# Side-chain changes in a minibinder against succinate dehydrogenase assembly factor 2

The target was succinate dehydrogenase assembly factor 2 from Geminicoccus, or possibly one domain of it.

Target sequence: MTETTEDRKKRLFYQSHHRGQVENDILLGRFARRHLDSFDDQALDALERLLGEADVDIWAWVTDMQPLPARHDNEVFALLRAEANRKA

The binder was a helical protein of 94 residues.

Starting design: MSEIDKLIEEILEKVKKGELSDEELFEAGKELDRKLVEYELKGDEENANKVMFALMKIKMSSPKAFEIGYKASKEVIKEAKEKGVEPFPYVYSN

This is the structural model for those sequences.
């Protein structure tokens, strides 16, 4: 693998807001803009795994319509849920 | 209760009860999507989140609702771009 950490962050940012569902593009885009620069390799791994999931599943977990799978039970998902529940 | 809270509640109740035709659902989806773009451009993340949750609840209610909502979202984004409005003004910063 020859991808640098900065190239990885650029790729994951692009993937976060080019998913095809407007809702997920907005939510994940804001999330990535807010947090991505501070992510270490473990957080980037977690984000990449999460972005491999279908948009409807991500939303079902964020809204508690379905239980969160253990594989996504981590700080990255907690931050995403917090982003979805932000108040000004 | 805010105006957007009332609109969301009204639409979600009708969806739950199956009271919206396909055309009515399409129009409701577009109305919510236009609000979403407006809130996002204003930086009103709280109200944008409310609308996003509502849209996804509608889309997840059935395969038909998902298809209709997807088309409504694409149409609203197309309309915004045709008017020179960028609905996703995000720039990645290092």
């Amino acid at each position: 693998m020859t991808e640098t950490t900065e190239d990885r962050k650029k790729r994951l940012f692009y993937q976060s807001h080019h998913r095809g569902q407007v809702e997920n593009d907005i939510l994940l885009g804001r999330f990535a803009r807010r947090h991505l620069d501070s992510f270490d390799d473990q957080a980037l791994d977690a984000l990449e795994r999460l972005l491999g999931e279908a948009d409807v599943d991500i939303w079902a977990w964020v809204t508690d319509m379905q239980p969160l799978p253990a594989r996504h039970d981590n700080e990255v998902f907690a931050l995403l849920r917090a982003e979805a529940n932000r108040k000004a | 209760m805010s105006e957007i809270d009332k609109l969301i509640e009204e639409i979600l109740e009708k969806v739950k009860k199956g009271e919206l035709s396909d055309e009515e659902l399409f129009e409701a989806g577009k109305e919510l999507d236009r609000k979403l773009v407006e809130y996002e451009l204003k930086g009103d993340e709280e109200n944008a989140n409310k609308v996003m949750f509502a849209l996804m609840k509608i889309k997840m209610s059935s395969p038909k609702a998902f298809e209709i909502g997807y088309k409504a979202s694409k149409e609203v984004i197309k309309e915004a771009k045709e008017k020179g409005v960028e609905p996703f003004p995000y720039v990645y910063s290092n």

The largely helical site included a nonpolar patch formed by target residues V22, I26, V56, W59 and M65, with Q21 and E23 alongside. Target R30, R34 and the C-terminal stretch from E83 to A88 formed a charged flank. All structures and binding outcomes here came from computation, and none was measured. Changes are numbered along the binder, and each mutant was built on and compared with the current lead, initially the starting design.

## 1. N49F

N49F was predicted to be neutral and was not kept. Binder N49, in helix 3, had hydrogen-bonded to target R30 and the backbone of E83 and A84. Phenylalanine could form none of these bonds but still lay against A84. Nonpolar contact may have compensated, including that newly made by binder V91 with target D25 and I26.

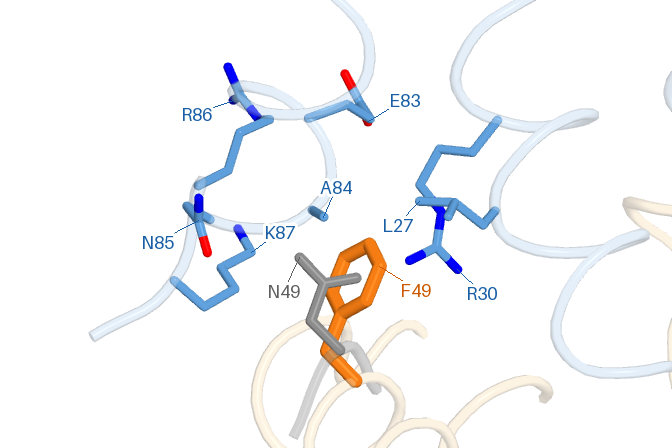
N49F is shown near target R30, E83 and A84, with the old side chain gray, the new one orange and target residues blue. In every panel, a dashed line is a polar contact in that particular model; some don't hold up in repeat predictions, and the text doesn't count them.

## 2. L55M

L55M outperformed the starting design in silico and became the current lead. Both leucine and methionine at this helix 3 position rested against target E23, so the contacts did not explain the gain. The flexible, unbranched methionine may have fitted more easily along the glutamate's carbon chain.

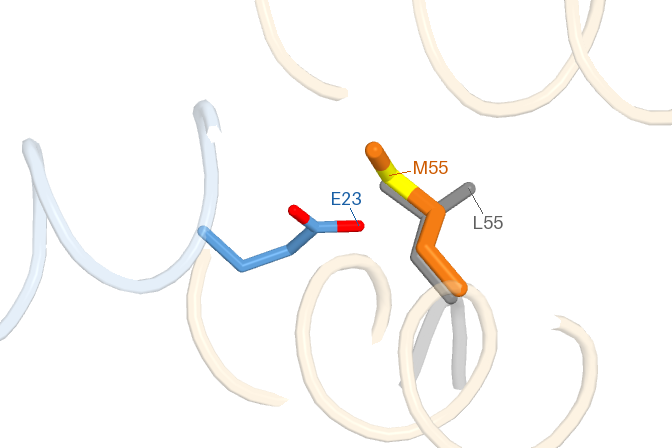
L55M is shown beside target E23.

## 3. E46D

Shortening a helix 3 glutamate with E46D was predicted to be harmless, and the lead stayed as it was. Aspartate kept the charge and the contact with target K87 but lost a hydrogen bond to the A88 backbone. That bond was apparently dispensable, or was offset by a new salt bridge between binder E40 and target R33.

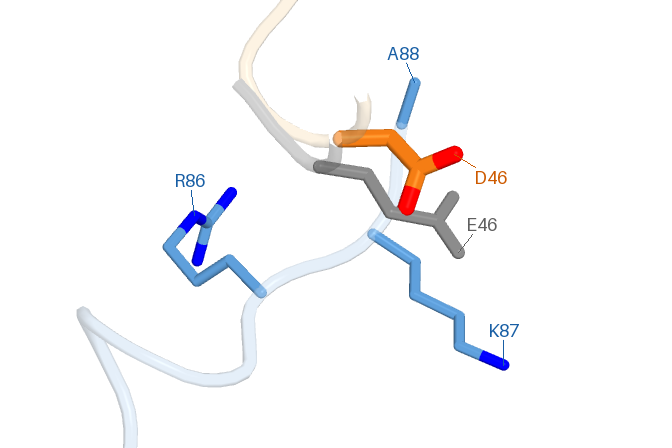
E46D is shown with target K87 and A88.

## 4. K59N

The K59N mutant was expected to be a weaker binder and was dropped. Binder K59, in helix 3, had formed a salt bridge with target E23 and a hydrogen bond to Q21. Asparagine hydrogen-bonded to E23 and touched target W59, but binder M56 lost contact with E23. A short, neutral amide probably could not replace lysine's reach and charge.

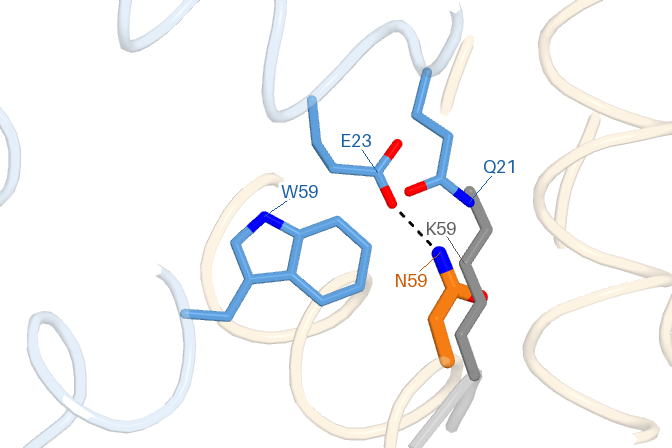
K59N is shown among target Q21, E23 and W59.

## 5. M52F

M52F underperformed in silico and was discarded. Binder M52, in helix 3, had lain against target E23, I26 and W59. Phenylalanine kept E23 and W59 but exchanged I26 for L27, while the binder's loop residue F88 shifted from target V22 to H17. The rigid ring may have suited this space less well than an aliphatic chain.

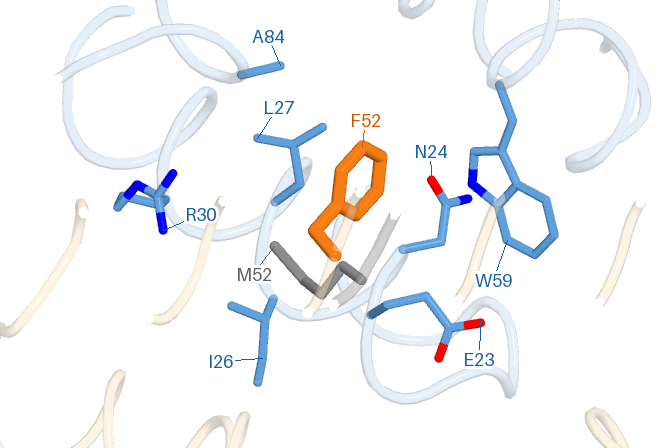
M52F is shown with target E23, I26, L27 and W59.

## 6. M56Y

M56Y was predicted to be harmful and was not carried forward. One helical turn beyond position 52, methionine had contacted target E23, V56 and W59. Tyrosine retained only W59 and reached M65, which binder M60 no longer touched. The bulkier side chain seemed to have displaced a neighbor while giving up its own contacts.

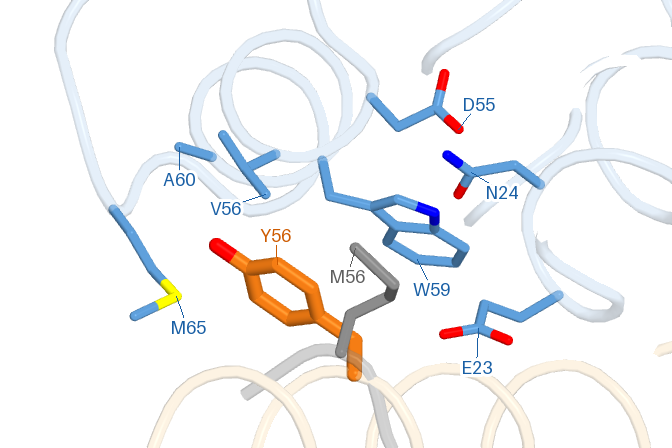
M56Y is shown with target E23, V56, W59 and M65.

## 7. F53K

F53K was predicted to be tolerated, leaving the current lead in place. The helix 3 phenylalanine had covered target W59, T63 and A84, whereas lysine only grazed A84. Elsewhere, binder V37 and Y90 gained contacts with target V22 and R30, and binder E45 and E46 lost some of theirs. The result suggested that the ring had contributed little overall.

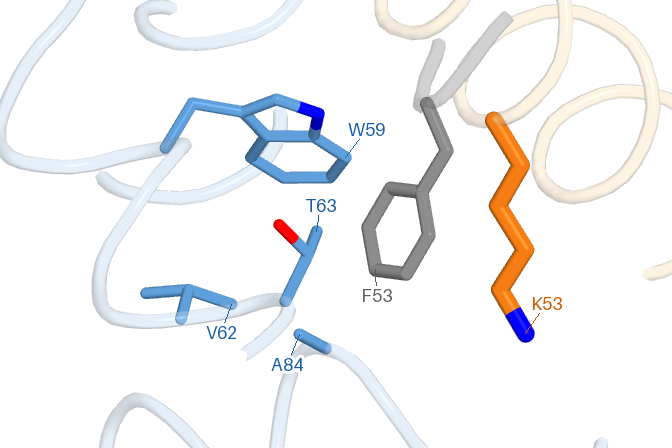
F53K is shown near target W59, T63 and A84.

## 8. E45R/M55A

Together, E45R/M55A were predicted to be neutral, and neither was kept. Binder E45, in helix 3, had formed salt bridges with target R34 and R86 while lying near the like-charged E83. Arginine reversed this pattern, pairing with E83 but approaching R30, R34 and R86, and binder N49 lost its bonds to the target backbone. Binder A55 still touched target E23. The two changes could not be judged separately, and their effects may have cancelled.

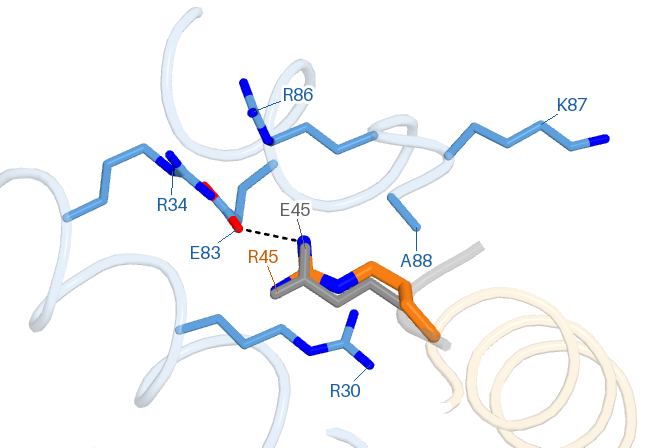
E45R is shown among target R30, R34, E83 and R86.

## 9. F53I

F53I was predicted to be strongly beneficial and became the current lead. Isoleucine kept the contacts with target W59 and T63 and gave up A84, while binder K57 gained contact with target M65. These small differences did not account for so large a gain. A compact, nonpolar side chain may have let helix 3 seat better than either the ring or the long, charged lysine had.

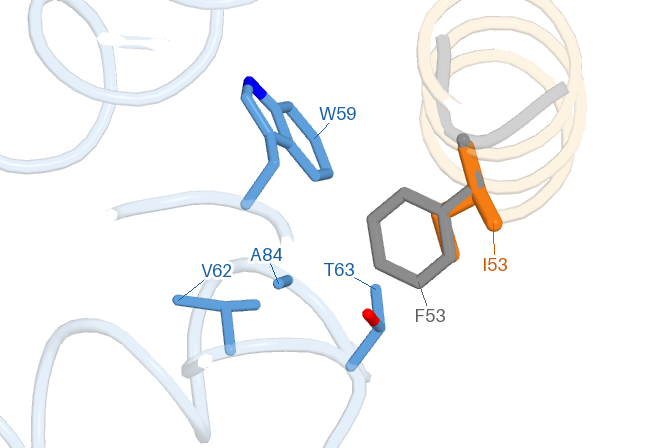
F53I is shown with target W59, T63 and A84.

## 10. D33L/M52L

The double mutant D33L/M52L was expected to be a stronger binder, and both changes were carried forward. Binder D33, in helix 2, had no stable target contact in the lead, and leucine there only brushed V22. Binder L52 kept target E23 and I26 but released W59.

Binder I53 also left target W59, and binder M56 left V56, while binder K59 and M60 moved against the tryptophan. Either this repacking or the removal of an acid that had started out near target E23 might have helped, but neither change was isolated.

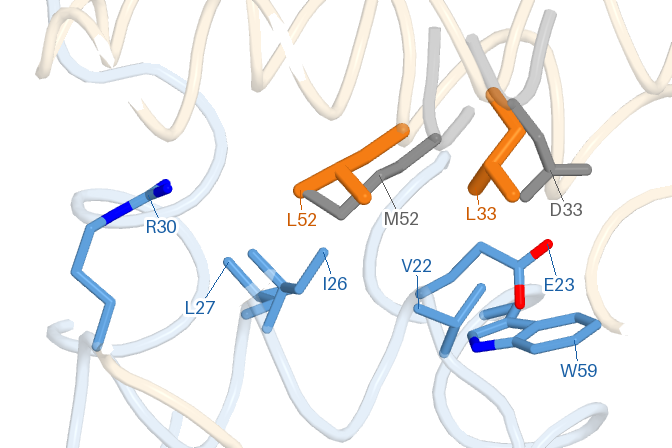
D33L/M52L is shown with target V22, E23, I26 and W59.

## 11. K57I/Y70I

K57I/Y70I was predicted to be damaging and was set aside. Binder K57, in helix 3, had only skimmed target M65, and isoleucine was similarly peripheral to T63 and M65. In helix 4, binder Y70 had rested against target Q21, which the shorter isoleucine scarcely reached. That loss was a plausible cause, although a cost from K57I could not be excluded.

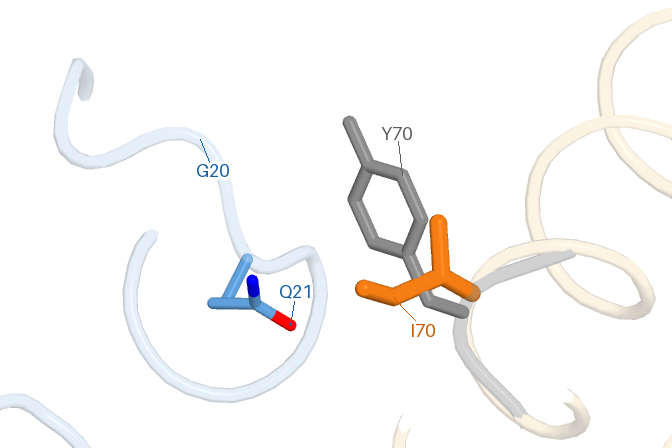
Y70I is shown near target G20 and Q21.

## 12. L52P/M56V

L52P/M56V underperformed the current lead by a wide margin in silico and was rejected. Proline kept target E23 and I26 and added L27, while valine kept W59 but lost E23. Binder E46 and N49 also lost their hydrogen bonds to the target's C-terminal backbone. Proline lacks the amide hydrogen that a helix needs, and valine is a poor helix former, so either or both may have distorted helix 3.

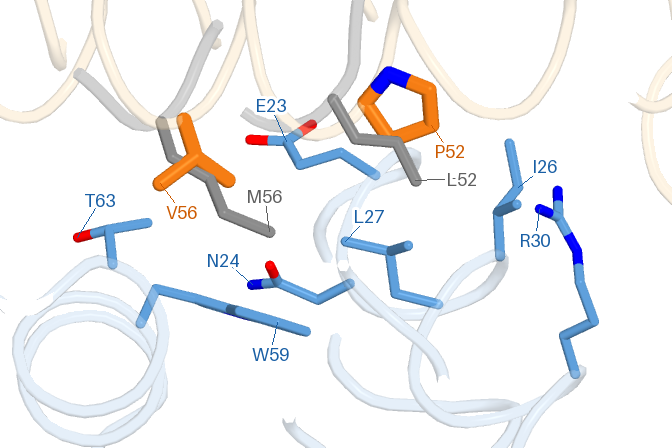
L52P/M56V is shown with target E23, I26, L27 and W59.

## 13. N49E

N49E was predicted to be highly deleterious and was not retained. Glutamate gained a salt bridge with target R30 and a contact with K87, but lost the hydrogen bonds to the E83 and A84 backbone. Since phenylalanine had been tolerated without those bonds, their loss alone was an unlikely explanation. More probably, a carboxylate was poorly suited to a position facing backbone carbonyls and the acidic E83.

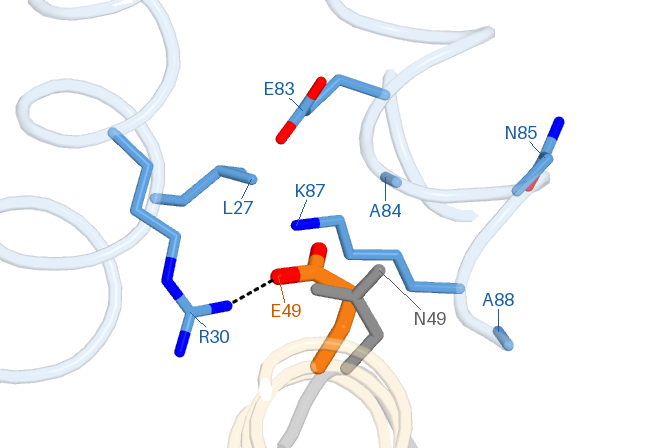
N49E is shown with target R30, E83, A84 and K87.

## 14. E45S

With E45S, the design was expected to be a weaker binder, so glutamate stayed. Serine gave up the salt bridges with target R34 and R86 and the contact with R30, making only glancing contact with R86 and A88. Binder E46 also lost its bond to the A88 backbone. This flank appeared to favor a long side chain able to reach an opposite charge, as both glutamate and the earlier arginine had done.

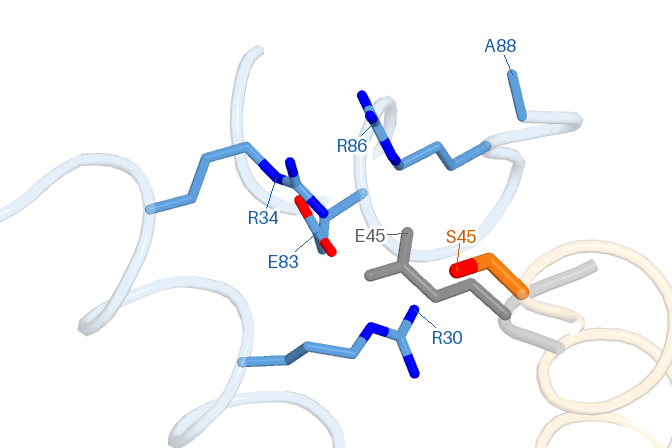
E45S is shown near target R30, R34, R86 and A88.

## 15. Y70K

Y70K was predicted to be harmful, and the current lead was unchanged. Like isoleucine before it, lysine made only marginal contact with target Q21. With no accompanying change, this mutant gave more direct support for the tyrosine, whose flat ring probably offered the glutamine a broader surface.

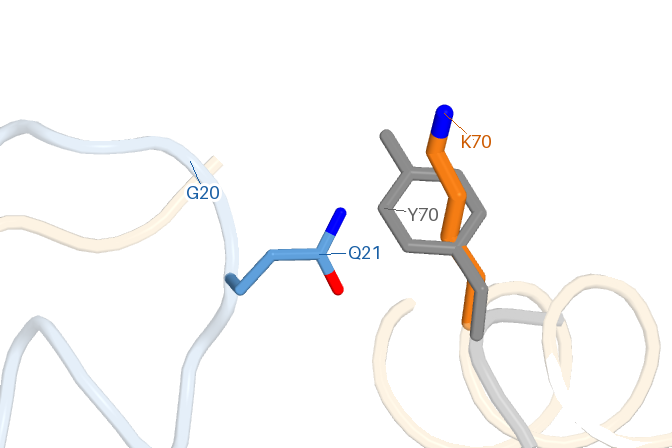
Y70K is shown beside target G20 and Q21.

## 16. F66D

F66D underperformed in silico and was dropped. Binder F66, in helix 4, had fitted against target Q21, V56 and W59. Aspartate lost V56 and hardly reached the other two, and binder Y70 also came away from Q21. A small, charged residue was probably a poor cover for this mostly nonpolar surface.

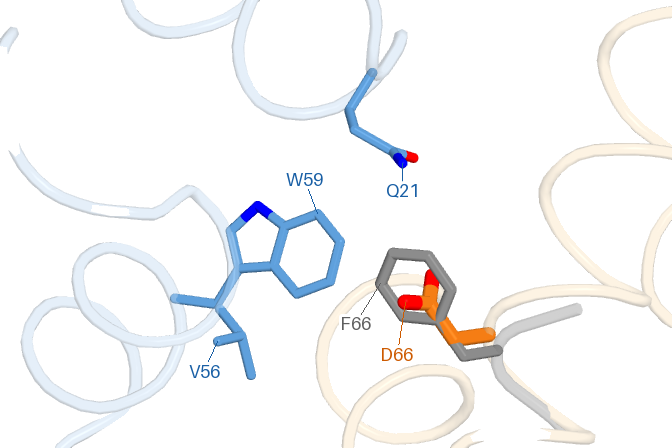
F66D is shown with target Q21, V56 and W59.

## 17. L52V

L52V was predicted to be deleterious and was not adopted. Valine touched the same target residues as leucine, E23 and I26, although binder V91 lost contact with I26. A new salt bridge between binder E45 and target R30 did not make up the difference. The shorter, beta-branched side chain may have filled the space less fully or made helix 3 less stable.

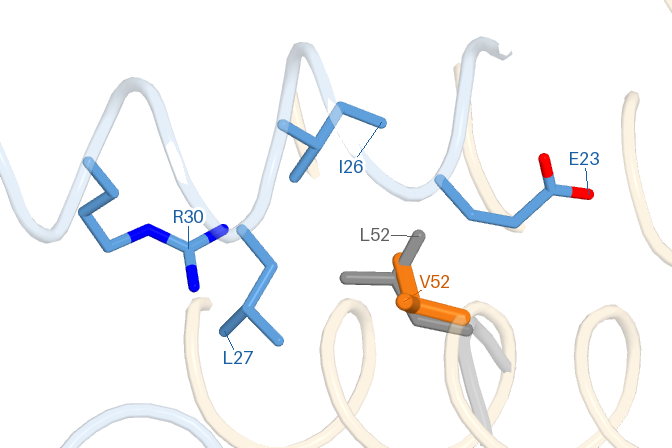
L52V is shown beside target E23 and I26.

## 18. F66W

The F66W mutant was expected to be a much weaker binder and was discarded. Tryptophan kept target Q21 and V56 but lost W59, as did binder K59. New contacts from binder M60 to target V56 and from binder I77 to target V22 did not compensate. Together with F66D, this suggested a need for a nonpolar side chain of about phenylalanine's size.

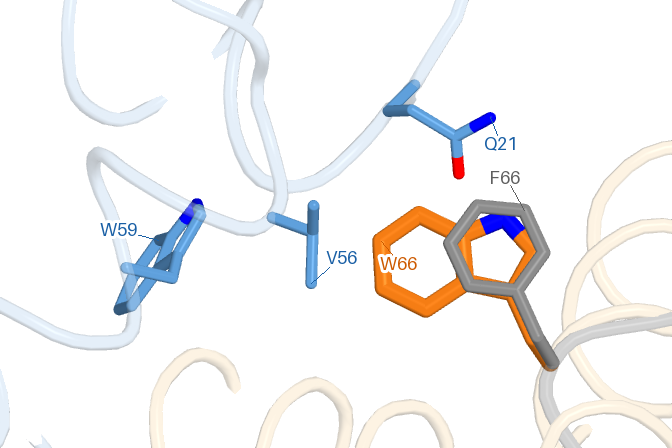
F66W is shown with target Q21, V56 and W59.

## The final design and the target's preferences

The best design overall was the mutant from section 10, which carried D33L/M52L/F53I/L55M. It was predicted to bind far better than the starting design, and its interface was modelled with confidence.

Final design: MSEIDKLIEEILEKVKKGELSDEELFEAGKELLRKLVEYELKGDEENANKVLIAMMKIKMSSPKAFEIGYKASKEVIKEAKEKGVEPFPYVYSN

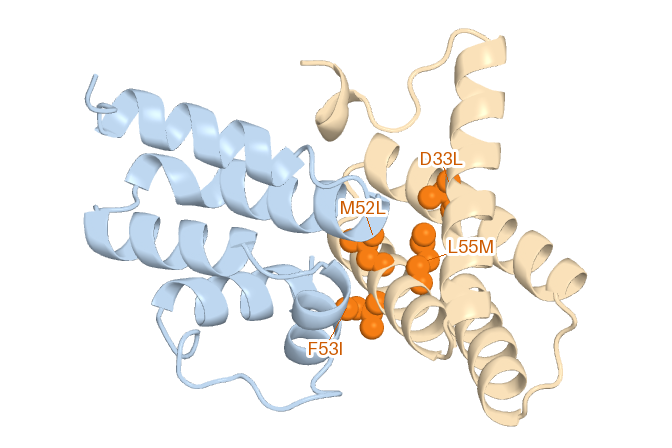
The final complex is shown with the target pale blue, the binder pale orange and the side chains that differ from the start as orange spheres.

The predictions favored a binder whose helix 3 laid aliphatic side chains across target E23, I26 and W59. Leucine suited binder position 52, though it was introduced only alongside D33L, and methionine suited positions 55 and 56. Isoleucine at 53 gave the largest predicted gain, despite having no firm target contact in the final model. In helix 4, the preferred residues were phenylalanine at 66, against target Q21, V56 and W59, and tyrosine at 70, against Q21.

Among the polar positions, the predictions favored lysine at binder position 59 to pair with target E23, and a long, charged residue at 45, where glutamate bridged target R34 and R86. Position 49 accepted the uncharged asparagine or phenylalanine, and position 46 accepted either acid.

The predictions disfavored aromatic rings at binder positions 52 and 56, valine at 52, and the combination of proline at 52 with valine at 56. They also argued against shortening the charged residues at 45 and 59, replacing the ring at 70, and placing aspartate or tryptophan at 66. An acid at 49 was among the costliest changes, even though it formed a new salt bridge.